# Shaping a nanobody against a SnoaL-like domain

A tyrosine sits in a helix near the C-terminal end of our target, a SnoaL-like domain-containing protein from Actinomycetes. Its broad aromatic ring offers a surface for nonpolar side chains, and the starting nanobody meets it with two of its binding loops, CDR1 and CDR3.

Target sequence: MTDDAVRRVFQSVDSFDPGEFVRLLADDATLVFGNAEPMTGREAIAAGLRAFFSTIGGLRHRIVRNWQVDADIIAETEVTYRRLDGKDVSVVAVSIWRTRDDGLITDYRIFVDLAPVYIV

Starting nanobody: QVQLVESGGGLVQPGGSLRLSCAASGFTFSNSMMTWVRQAPGKGPEWIAVILGESSRDRTDSTKGRFTISRDNAKNTLYLQMTSLKPEDTALYYCAKLVYVSPFQFEEYRGPGTQVTVSS

The two are predicted to dock like this:
Amino acid sequence: MTDDAVRRVFQSVDSFDPGEFVRLLADDATLVFGNAEPMTGREAIAAGLRAFFSTIGGLRHRIVRNWQVDADIIAETEVTYRRLDGKDVSVVAVSIWRTRDDGLITDYRIFVDLAPVYIV
Amino acid sequence: QVQLVESGGGLVQPGGSLRLSCAASGFTFSNSMMTWVRQAPGKGPEWIAVILGESSRDRTDSTKGRFTISRDNAKNTLYLQMTSLKPEDTALYYCAKLVYVSPFQFEEYRGPGTQVTVSS
């Protein structure tokens, strides 16, 4: 159950299509990268992801382990990014999101150091 | 100091082609992430394509592969080759250096821009 839900989320991100990911979100959901300002709503989140995807060639998550605490899901992943110079780099990341009773995600938080994706 | 100077803009007929140039100085150009940004009247800024290595690709729906970004590291010059120009491509075009700060956040250093006007 929880493992299937986590796989579904990362499959939507790995599709490299922000539209697939935002279908999993509530209309007023927030997405936050670390200390960045929240993006609110499906349209803003899709636009932010589209901008982010324009800086990379692709990505793929490998789920290391996950937990569920009440409505919160916590996922530890290894994410492989294709850099725009053609090289692949892998980083560790943690994602935490909250799921509403109807299954839609309301809060999505990502903790990751993306410097290897952009720095030589 | 980051210095970027765009050139090559002007008046061009629909269906025409134009190549924009951006002379860069004050930083190590060859390993910098760069982009072209356009600002049309009444619209928000739009990143056209991001380049990190030698390769480039237009990734916006509005330009649909008509524009190619490239760089010549020996000349510290960024290029935007535009083809099949349409009136809706009329905009101020800026060369920009992108510096990674944190996930989803880049500092953007722009030049003054060069005007492209597509009109009969």

Every structure and binding change here comes from a computational model, and none is measured. Residues are numbered sequentially along each chain, without an antibody numbering scheme. Each variant makes its swaps in the best binder so far, the incumbent, and is compared with it.

## 1. Serine 55 to valine, tyrosine 100 to phenylalanine

The binder's Ser55, in CDR2, only grazes target Leu84. Its Tyr100, in CDR3, lies against target Leu114, Ala115 and Tyr118 and hydrogen-bonds to the Leu114 backbone. Given both swaps, the nanobody will likely bind far worse.

The model finds no reliable placement for it. Phenylalanine lacks tyrosine's hydroxyl, so a lost hydrogen bond is a plausible cause, but the two swaps cannot be separated.

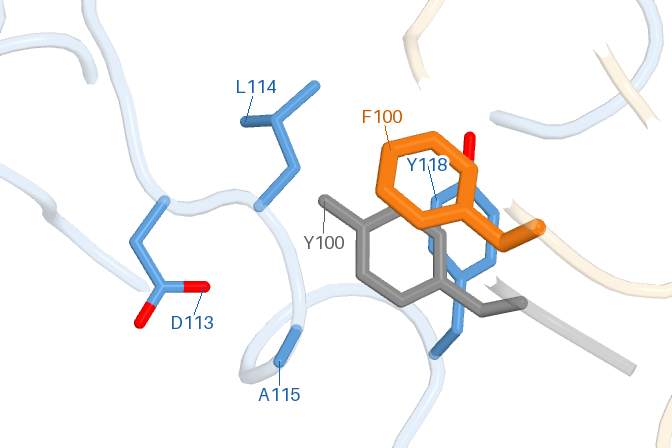
Tyrosine 100 to phenylalanine beside target Leu114, Ala115 and Tyr118, with the old side chain gray, the new one orange and target residues blue. Throughout, dashed lines are the polar contacts of just the one model drawn; the discussion ignores those that don't recur across predictions.

## 2. Proline 103 to leucine

Pro103, in the binder's CDR3, rests on target Phe33 and Leu114. Relative to the incumbent, leucine here is predicted to disfavor complex formation.

Leucine keeps both partners and adds target Val112, while CDR2 also gains contacts. These gains do not explain the result; perhaps the loop depends on proline's ring to restrain its backbone.

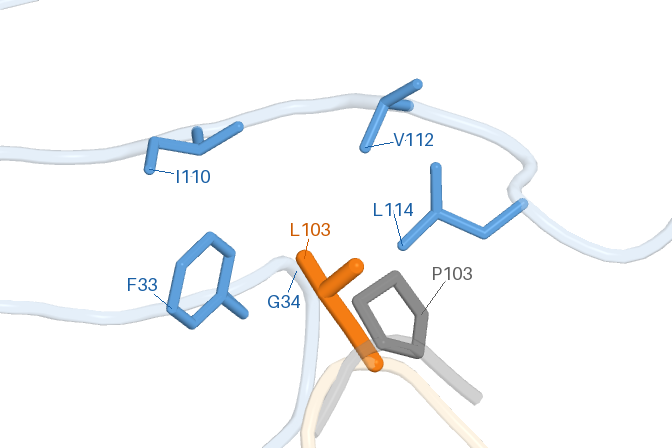
Proline 103 to leucine, near target Phe33, Val112 and Leu114.

## 3. Tyrosine 100 to aspartate

This swap replaces the binder ring that lies along target Leu114, Ala115 and Tyr118. In the model, it makes for a much worse binder.

Asp100 scarcely reaches Leu114 and Tyr118, its position loses the hydrogen bond, and the nanobody shifts. A short, charged side chain probably cannot cover this nonpolar patch, and it is costly to strip of water.

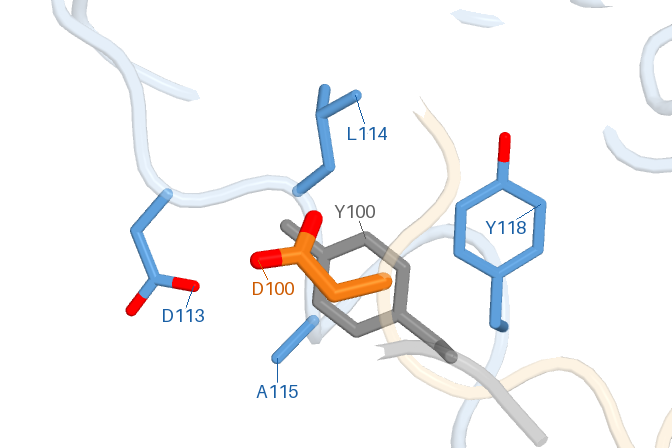
Tyrosine 100 to aspartate, near target Leu114, Ala115 and Tyr118.

## 4. Tyrosine 100 to tryptophan

Here a larger aromatic replaces the same tyrosine, with its hydrogen bond to target Leu114. The variant is expected to leave the nanobody far less able to bind.

No dependable bound structure emerges. Aromatic character alone seems insufficient: the site may need tyrosine's particular shape and hydroxyl position.

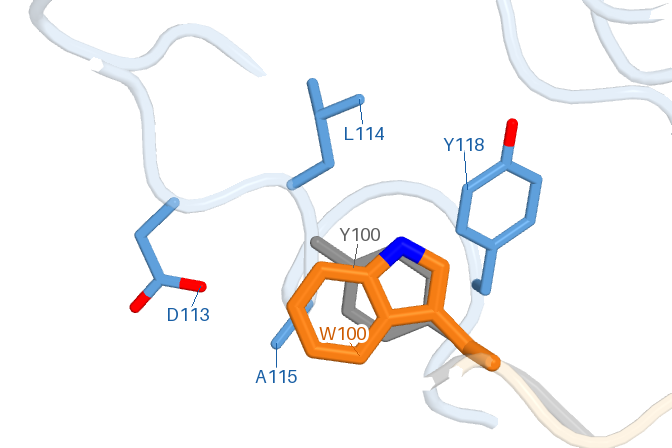
Tyrosine 100 to tryptophan, near target Leu114, Ala115 and Tyr118.

## 5. Leucine 52 to tyrosine

The binder's Leu52, in CDR2, leans on Leu84 and Asp85 in a target loop. By the model's reckoning, the tyrosine variant is a far weaker binder than the incumbent.

Tyr52 hydrogen-bonds to target Arg83 and touches Leu84 and Val120, but gives up Asp85. The contacts do not account for so large a drop, though a new hydrogen bond need not repay the cost of taking its partners out of water.

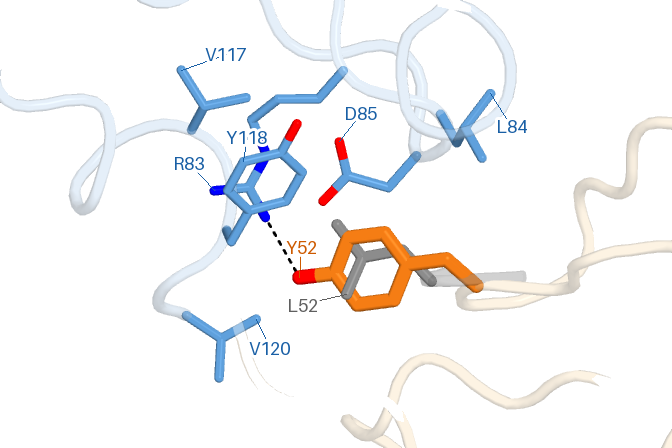
Leucine 52 to tyrosine, near target Arg83, Leu84, Asp85 and Val120.

## 6. Leucine 52 to tyrosine, phenylalanine 106 to lysine

Binder Leu52 touches target Leu84 and Asp85, while Phe106, in CDR3, contacts target Thr55 and Tyr118. With both swaps, the nanobody is predicted to bind far worse.

The model cannot settle on a complex. Lysine puts a charge where a nonpolar ring sits in the incumbent, which may hurt, but tyrosine at 52 is already very damaging alone.

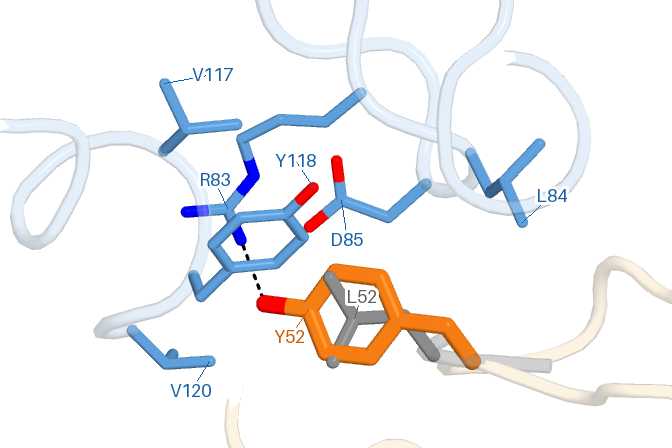
Leucine 52 to tyrosine, near target Arg83, Leu84, Asp85 and Tyr118.

## 7. Leucine 52 to tryptophan

The binder leucine against target Leu84 and Asp85 now becomes a fused double ring. In the model, this seems to favor complex formation, and the variant becomes the incumbent.

Trp52 keeps both partners and adds target Arg83 and Tyr118. Nearby, binder Ser55 gains a hydrogen bond to the target's Leu84 backbone and binder Arg57 meets target Phe16, although binder Val50 leaves Leu84. The wide indole probably helps by spanning the gap between the target's loop and its helical tyrosine.

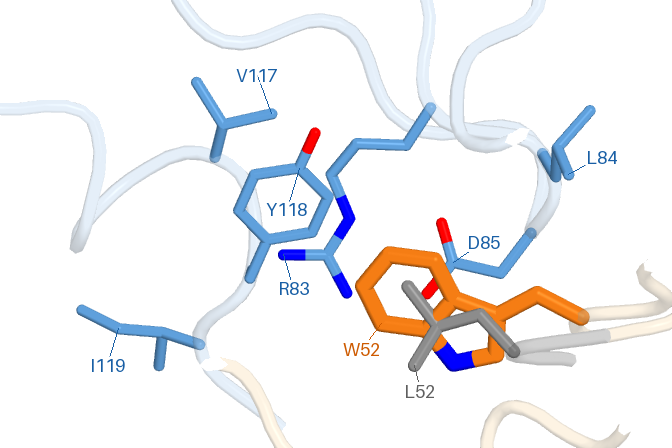
Leucine 52 to tryptophan, near target Arg83, Leu84, Asp85 and Tyr118.

## 8. Asparagine 31 to aspartate

Asn31, in the binder's CDR1, touches target Val120. Aspartate makes for an essentially unchanged binder in the prediction, so asparagine stays.

Asp31 makes the same contact. The two side chains are similar in shape, and this spot appears indifferent to the added charge.

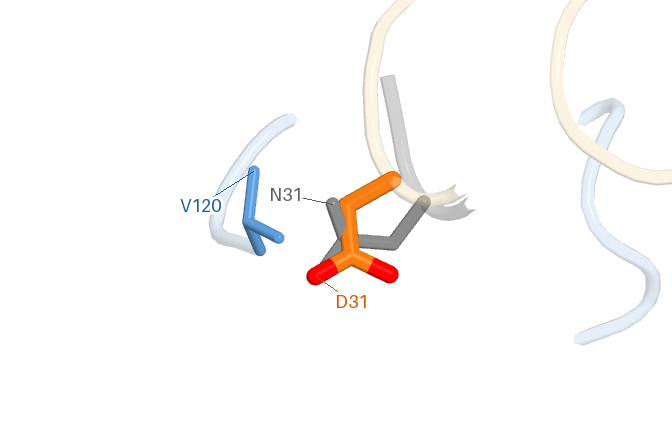
Asparagine 31 to aspartate, beside target Val120.

## 9. Serine 55 to glycine

Binder Ser55 now rests on target Leu84 and hydrogen-bonds to its backbone. Glycine is expected to leave the nanobody about as able to bind, and the incumbent stands.

Gly55 has no lasting contact, and binder Arg57 and Arg59 lose some packing. However, binder Trp47 reaches target Thr55 and binder Val50 returns to Leu84, which may offset the losses.

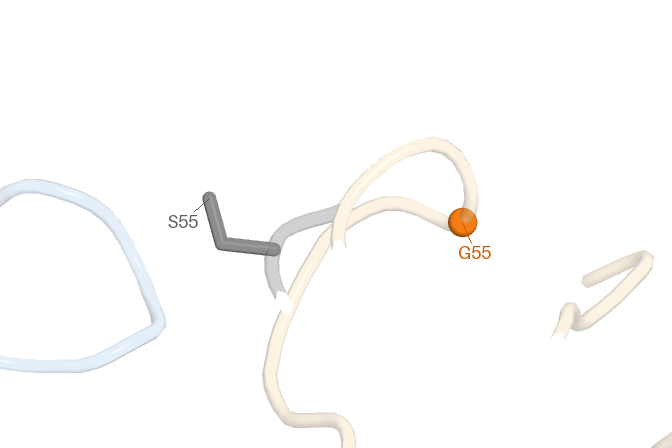
Serine 55 to glycine, with the old binder laid onto the new pose and no target residue near enough to draw.

## 10. Glutamine 105 to threonine, glutamate 107 to arginine

Neither of these CDR3 residues holds a consistent contact with the target. By the model's reckoning, the double variant is a stronger binder, and both swaps are carried forward.

Thr105 and Arg107 make no stable contact either, so direct interactions do not explain the gain. Loop shape or the more positive charge might contribute, and neither swap can be credited alone.

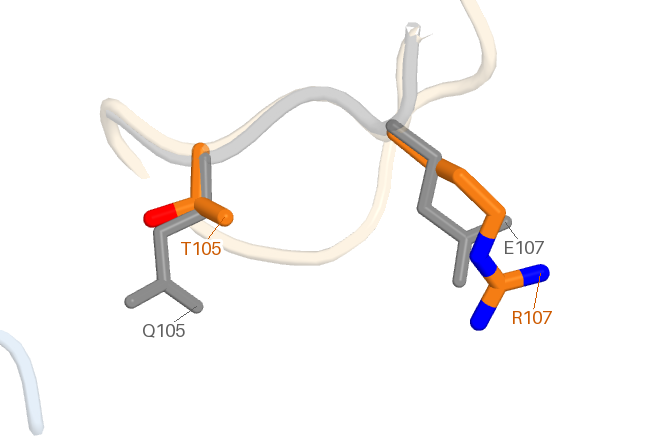
Glutamine 105 to threonine and glutamate 107 to arginine, with no target residue near enough to draw.

## 11. Glycine 53 to asparagine, phenylalanine 104 to leucine

The binder's Gly53, in CDR2, brushes target Asp85, and its Phe104, in CDR3, sits against target Phe33, Met39 and Phe52. Given these swaps, the nanobody is expected to bind far worse.

Leu104 retains those partners and adds target Ala36. Asn53 only skims target Leu84 and Asp85, while binder Ser55 loses Leu84 and binder Arg57 loses target Phe16. This hints at a disturbed CDR2, although either swap could be responsible.

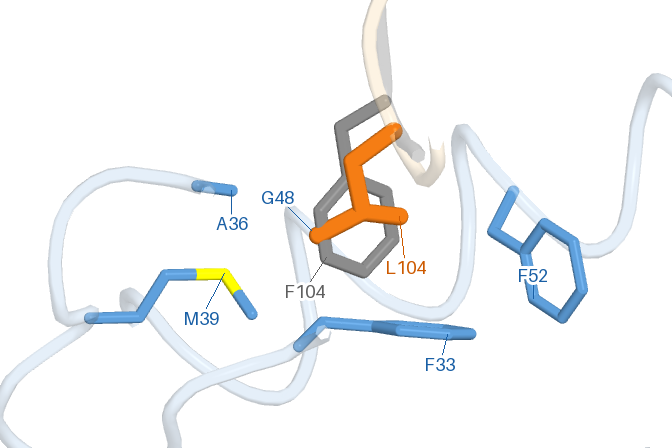
Phenylalanine 104 to leucine, near target Phe33, Ala36, Met39 and Phe52.

## 12. Serine 55 to glycine

The swap returns in a binder carrying Thr105 and Arg107, with Ser55 still hydrogen-bonded to target Leu84. Relative to this incumbent, glycine is predicted to disfavor complex formation.

The Leu84 contact disappears, and binder Arg57 loses target Phe16, Ser54 and a hydrogen bond to the Phe53 backbone. Unlike in variant 9, no new contacts appear, which may be why the same swap now has a cost.

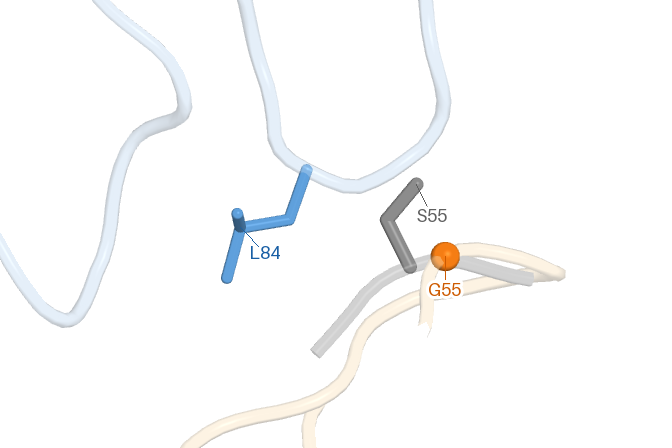
Serine 55 to glycine, beside target Leu84.

## 13. Phenylalanine 104 to glycine

This swap removes the binder side chain that contacts target Phe33, Met39 and Phe52. In the model it makes for a better binder, which becomes the incumbent.

Gly104 hardly meets Phe33. Yet binder Pro103 adds target Gly34 and Val112, and binder Tyr100 recovers its hydrogen bond to target Leu114, absent in the previous incumbent. Glycine's small size and backbone freedom may let its neighbors seat more closely.

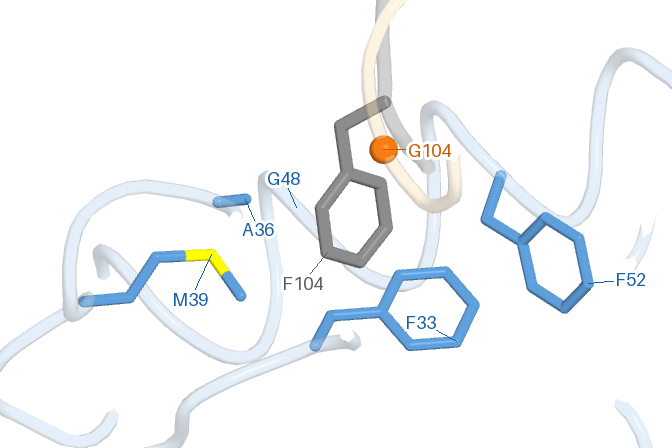
Phenylalanine 104 to glycine, near target Phe33, Met39 and Phe52.

## 14. Tryptophan 52 to leucine

Binder Trp52 spans target Arg83, Leu84, Asp85 and Tyr118. Restoring leucine is predicted to leave the nanobody far less able to bind.

Leu52 holds only Leu84, supporting the idea that tryptophan's reach is what makes it valuable.

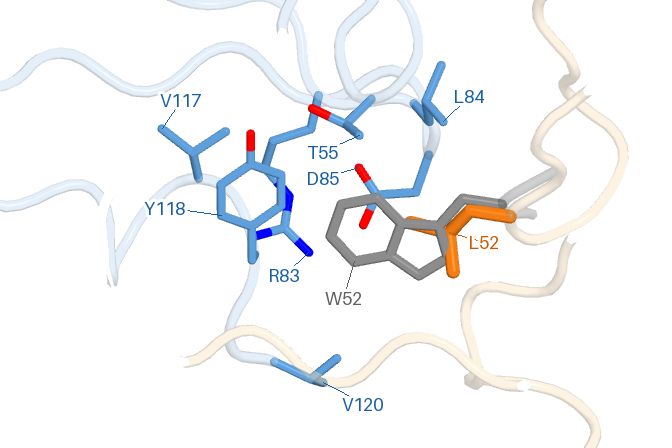
Tryptophan 52 to leucine, near target Arg83, Leu84, Asp85 and Tyr118.

## 15. Proline 103 to serine

Binder Pro103 now nestles among target Phe33, Gly34, Val112 and Leu114. By the model's reckoning, the serine variant is a weaker binder than the incumbent.

Ser103 trades that packing for a hydrogen bond to the backbone of target Asn35, and binder Tyr100 loses its bond to Leu114. Proline probably supplies both nonpolar surface and a useful loop shape.

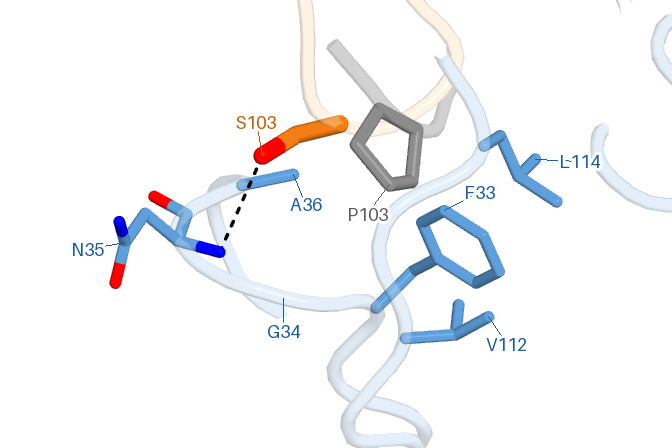
Proline 103 to serine, near target Phe33, Asn35, Val112 and Leu114.

## 16. Tryptophan 52 to phenylalanine

A single ring replaces the binder indole lying against target Arg83, Leu84, Asp85 and Tyr118. With this swap, the nanobody is expected to bind far worse.

Phe52 touches target Leu84, Asp85 and Val120 but misses Arg83 and Tyr118. Of the residues tried here, only tryptophan packs against those two, which likely underlies its advantage.

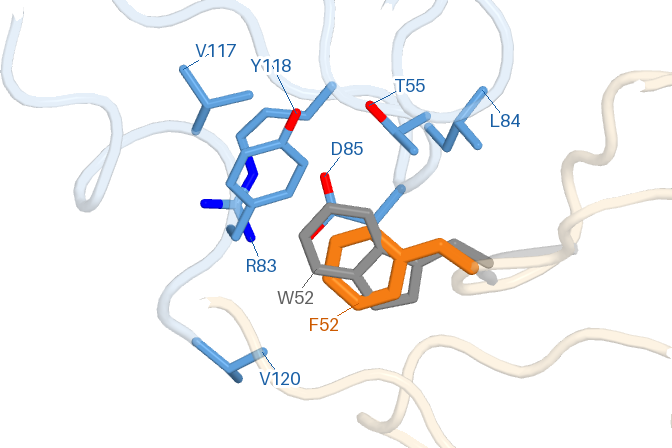
Tryptophan 52 to phenylalanine, near target Arg83, Leu84, Asp85, Tyr118 and Val120.

## 17. Proline 103 to glutamate

This swap puts a charge where the binder's proline meets target Phe33, Gly34, Val112 and Leu114. In the model, it seems to disfavor complex formation.

Glu103 instead lies against target Asn35 and hydrogen-bonds to its backbone, while binder Tyr100 again loses its bond to Leu114. As with serine, a polar contact appears to be a poor exchange for proline's fit.

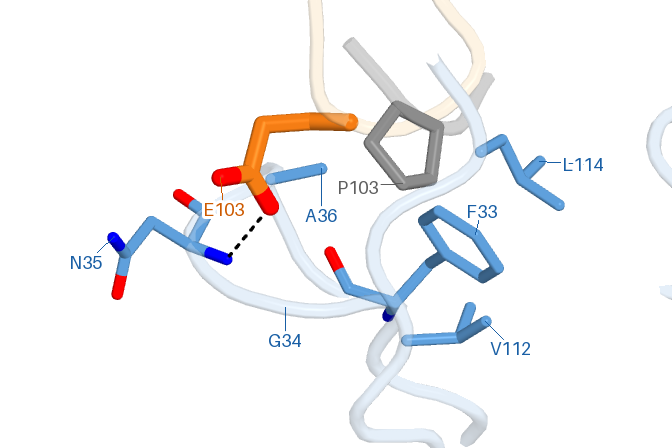
Proline 103 to glutamate, near target Phe33, Asn35, Val112 and Leu114.

## 18. Tyrosine 100 to arginine, proline 103 to tyrosine

Both binder residues touch target Leu114, with Tyr100 extending to target Ala115 and Tyr118, and Pro103 to target Phe33, Gly34 and Val112. Together, the swaps make for a far worse predicted binder.

No trustworthy complex is available to inspect. The blame cannot be divided, but the result agrees with the earlier swaps at both positions.

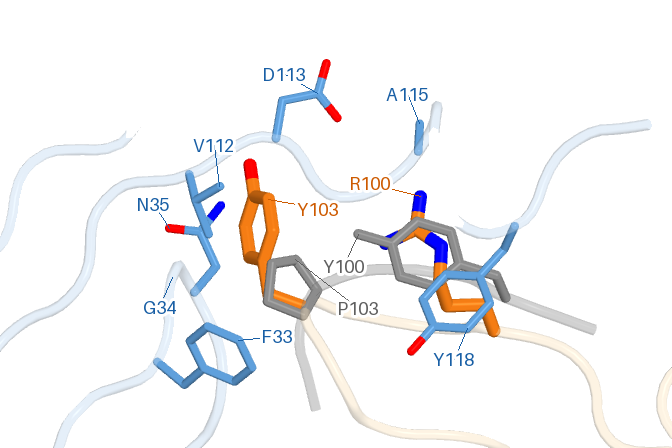
Proline 103 to tyrosine and tyrosine 100 to arginine, near target Phe33, Val112, Ala115 and Tyr118.

## What this target wants

The best design is variant 13, predicted to bind far better than the start, with a confidently modelled interface. It carries leucine 52 to tryptophan, phenylalanine 104 to glycine, glutamine 105 to threonine and glutamate 107 to arginine.

Final nanobody: QVQLVESGGGLVQPGGSLRLSCAASGFTFSNSMMTWVRQAPGKGPEWIAVIWGESSRDRTDSTKGRFTISRDNAKNTLYLQMTSLKPEDTALYYCAKLVYVSPGTFREYRGPGTQVTVSS

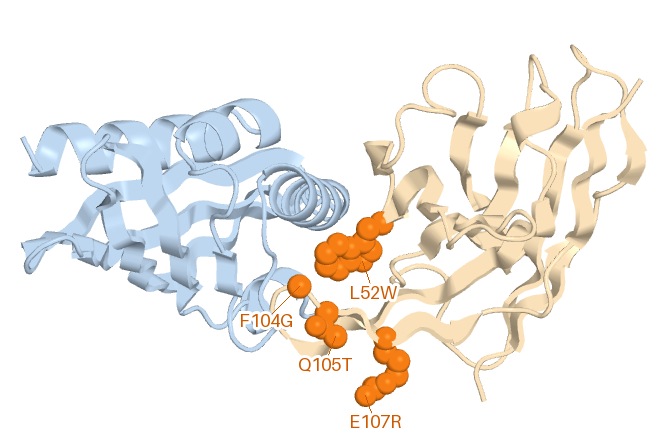
The whole final complex, with the target pale blue, the binder pale orange and side chains that differ from the start as orange spheres.

The predictions favor a binder built on three side chains. Tryptophan at 52 bridges the target's Arg83 to Asp85 stretch and Tyr118. Tyrosine at 100 lies along the target helix and hydrogen-bonds to its Leu114 backbone. Proline at 103 fits compactly against target Phe33, Gly34, Val112 and Leu114, and does so best with glycine beside it at 104.

In the later designs, the predictions also favor binder Ser55, which hydrogen-bonds to target Leu84, and the binder's Thr105 and Arg107 as a pair. Binder Met33 and Phe106 flank target Tyr118, binder Arg57 and Arg59 add hydrogen bonds, and binder Asp61 forms a salt bridge with target Arg50, though none of these five is tested alone.

The model disfavors leucine or a single ring at 52, aspartate or tryptophan at 100, and leucine or polar replacements at 103. It prefers the specific fit of these anchors, even where a substitute offers an extra contact or a new hydrogen bond.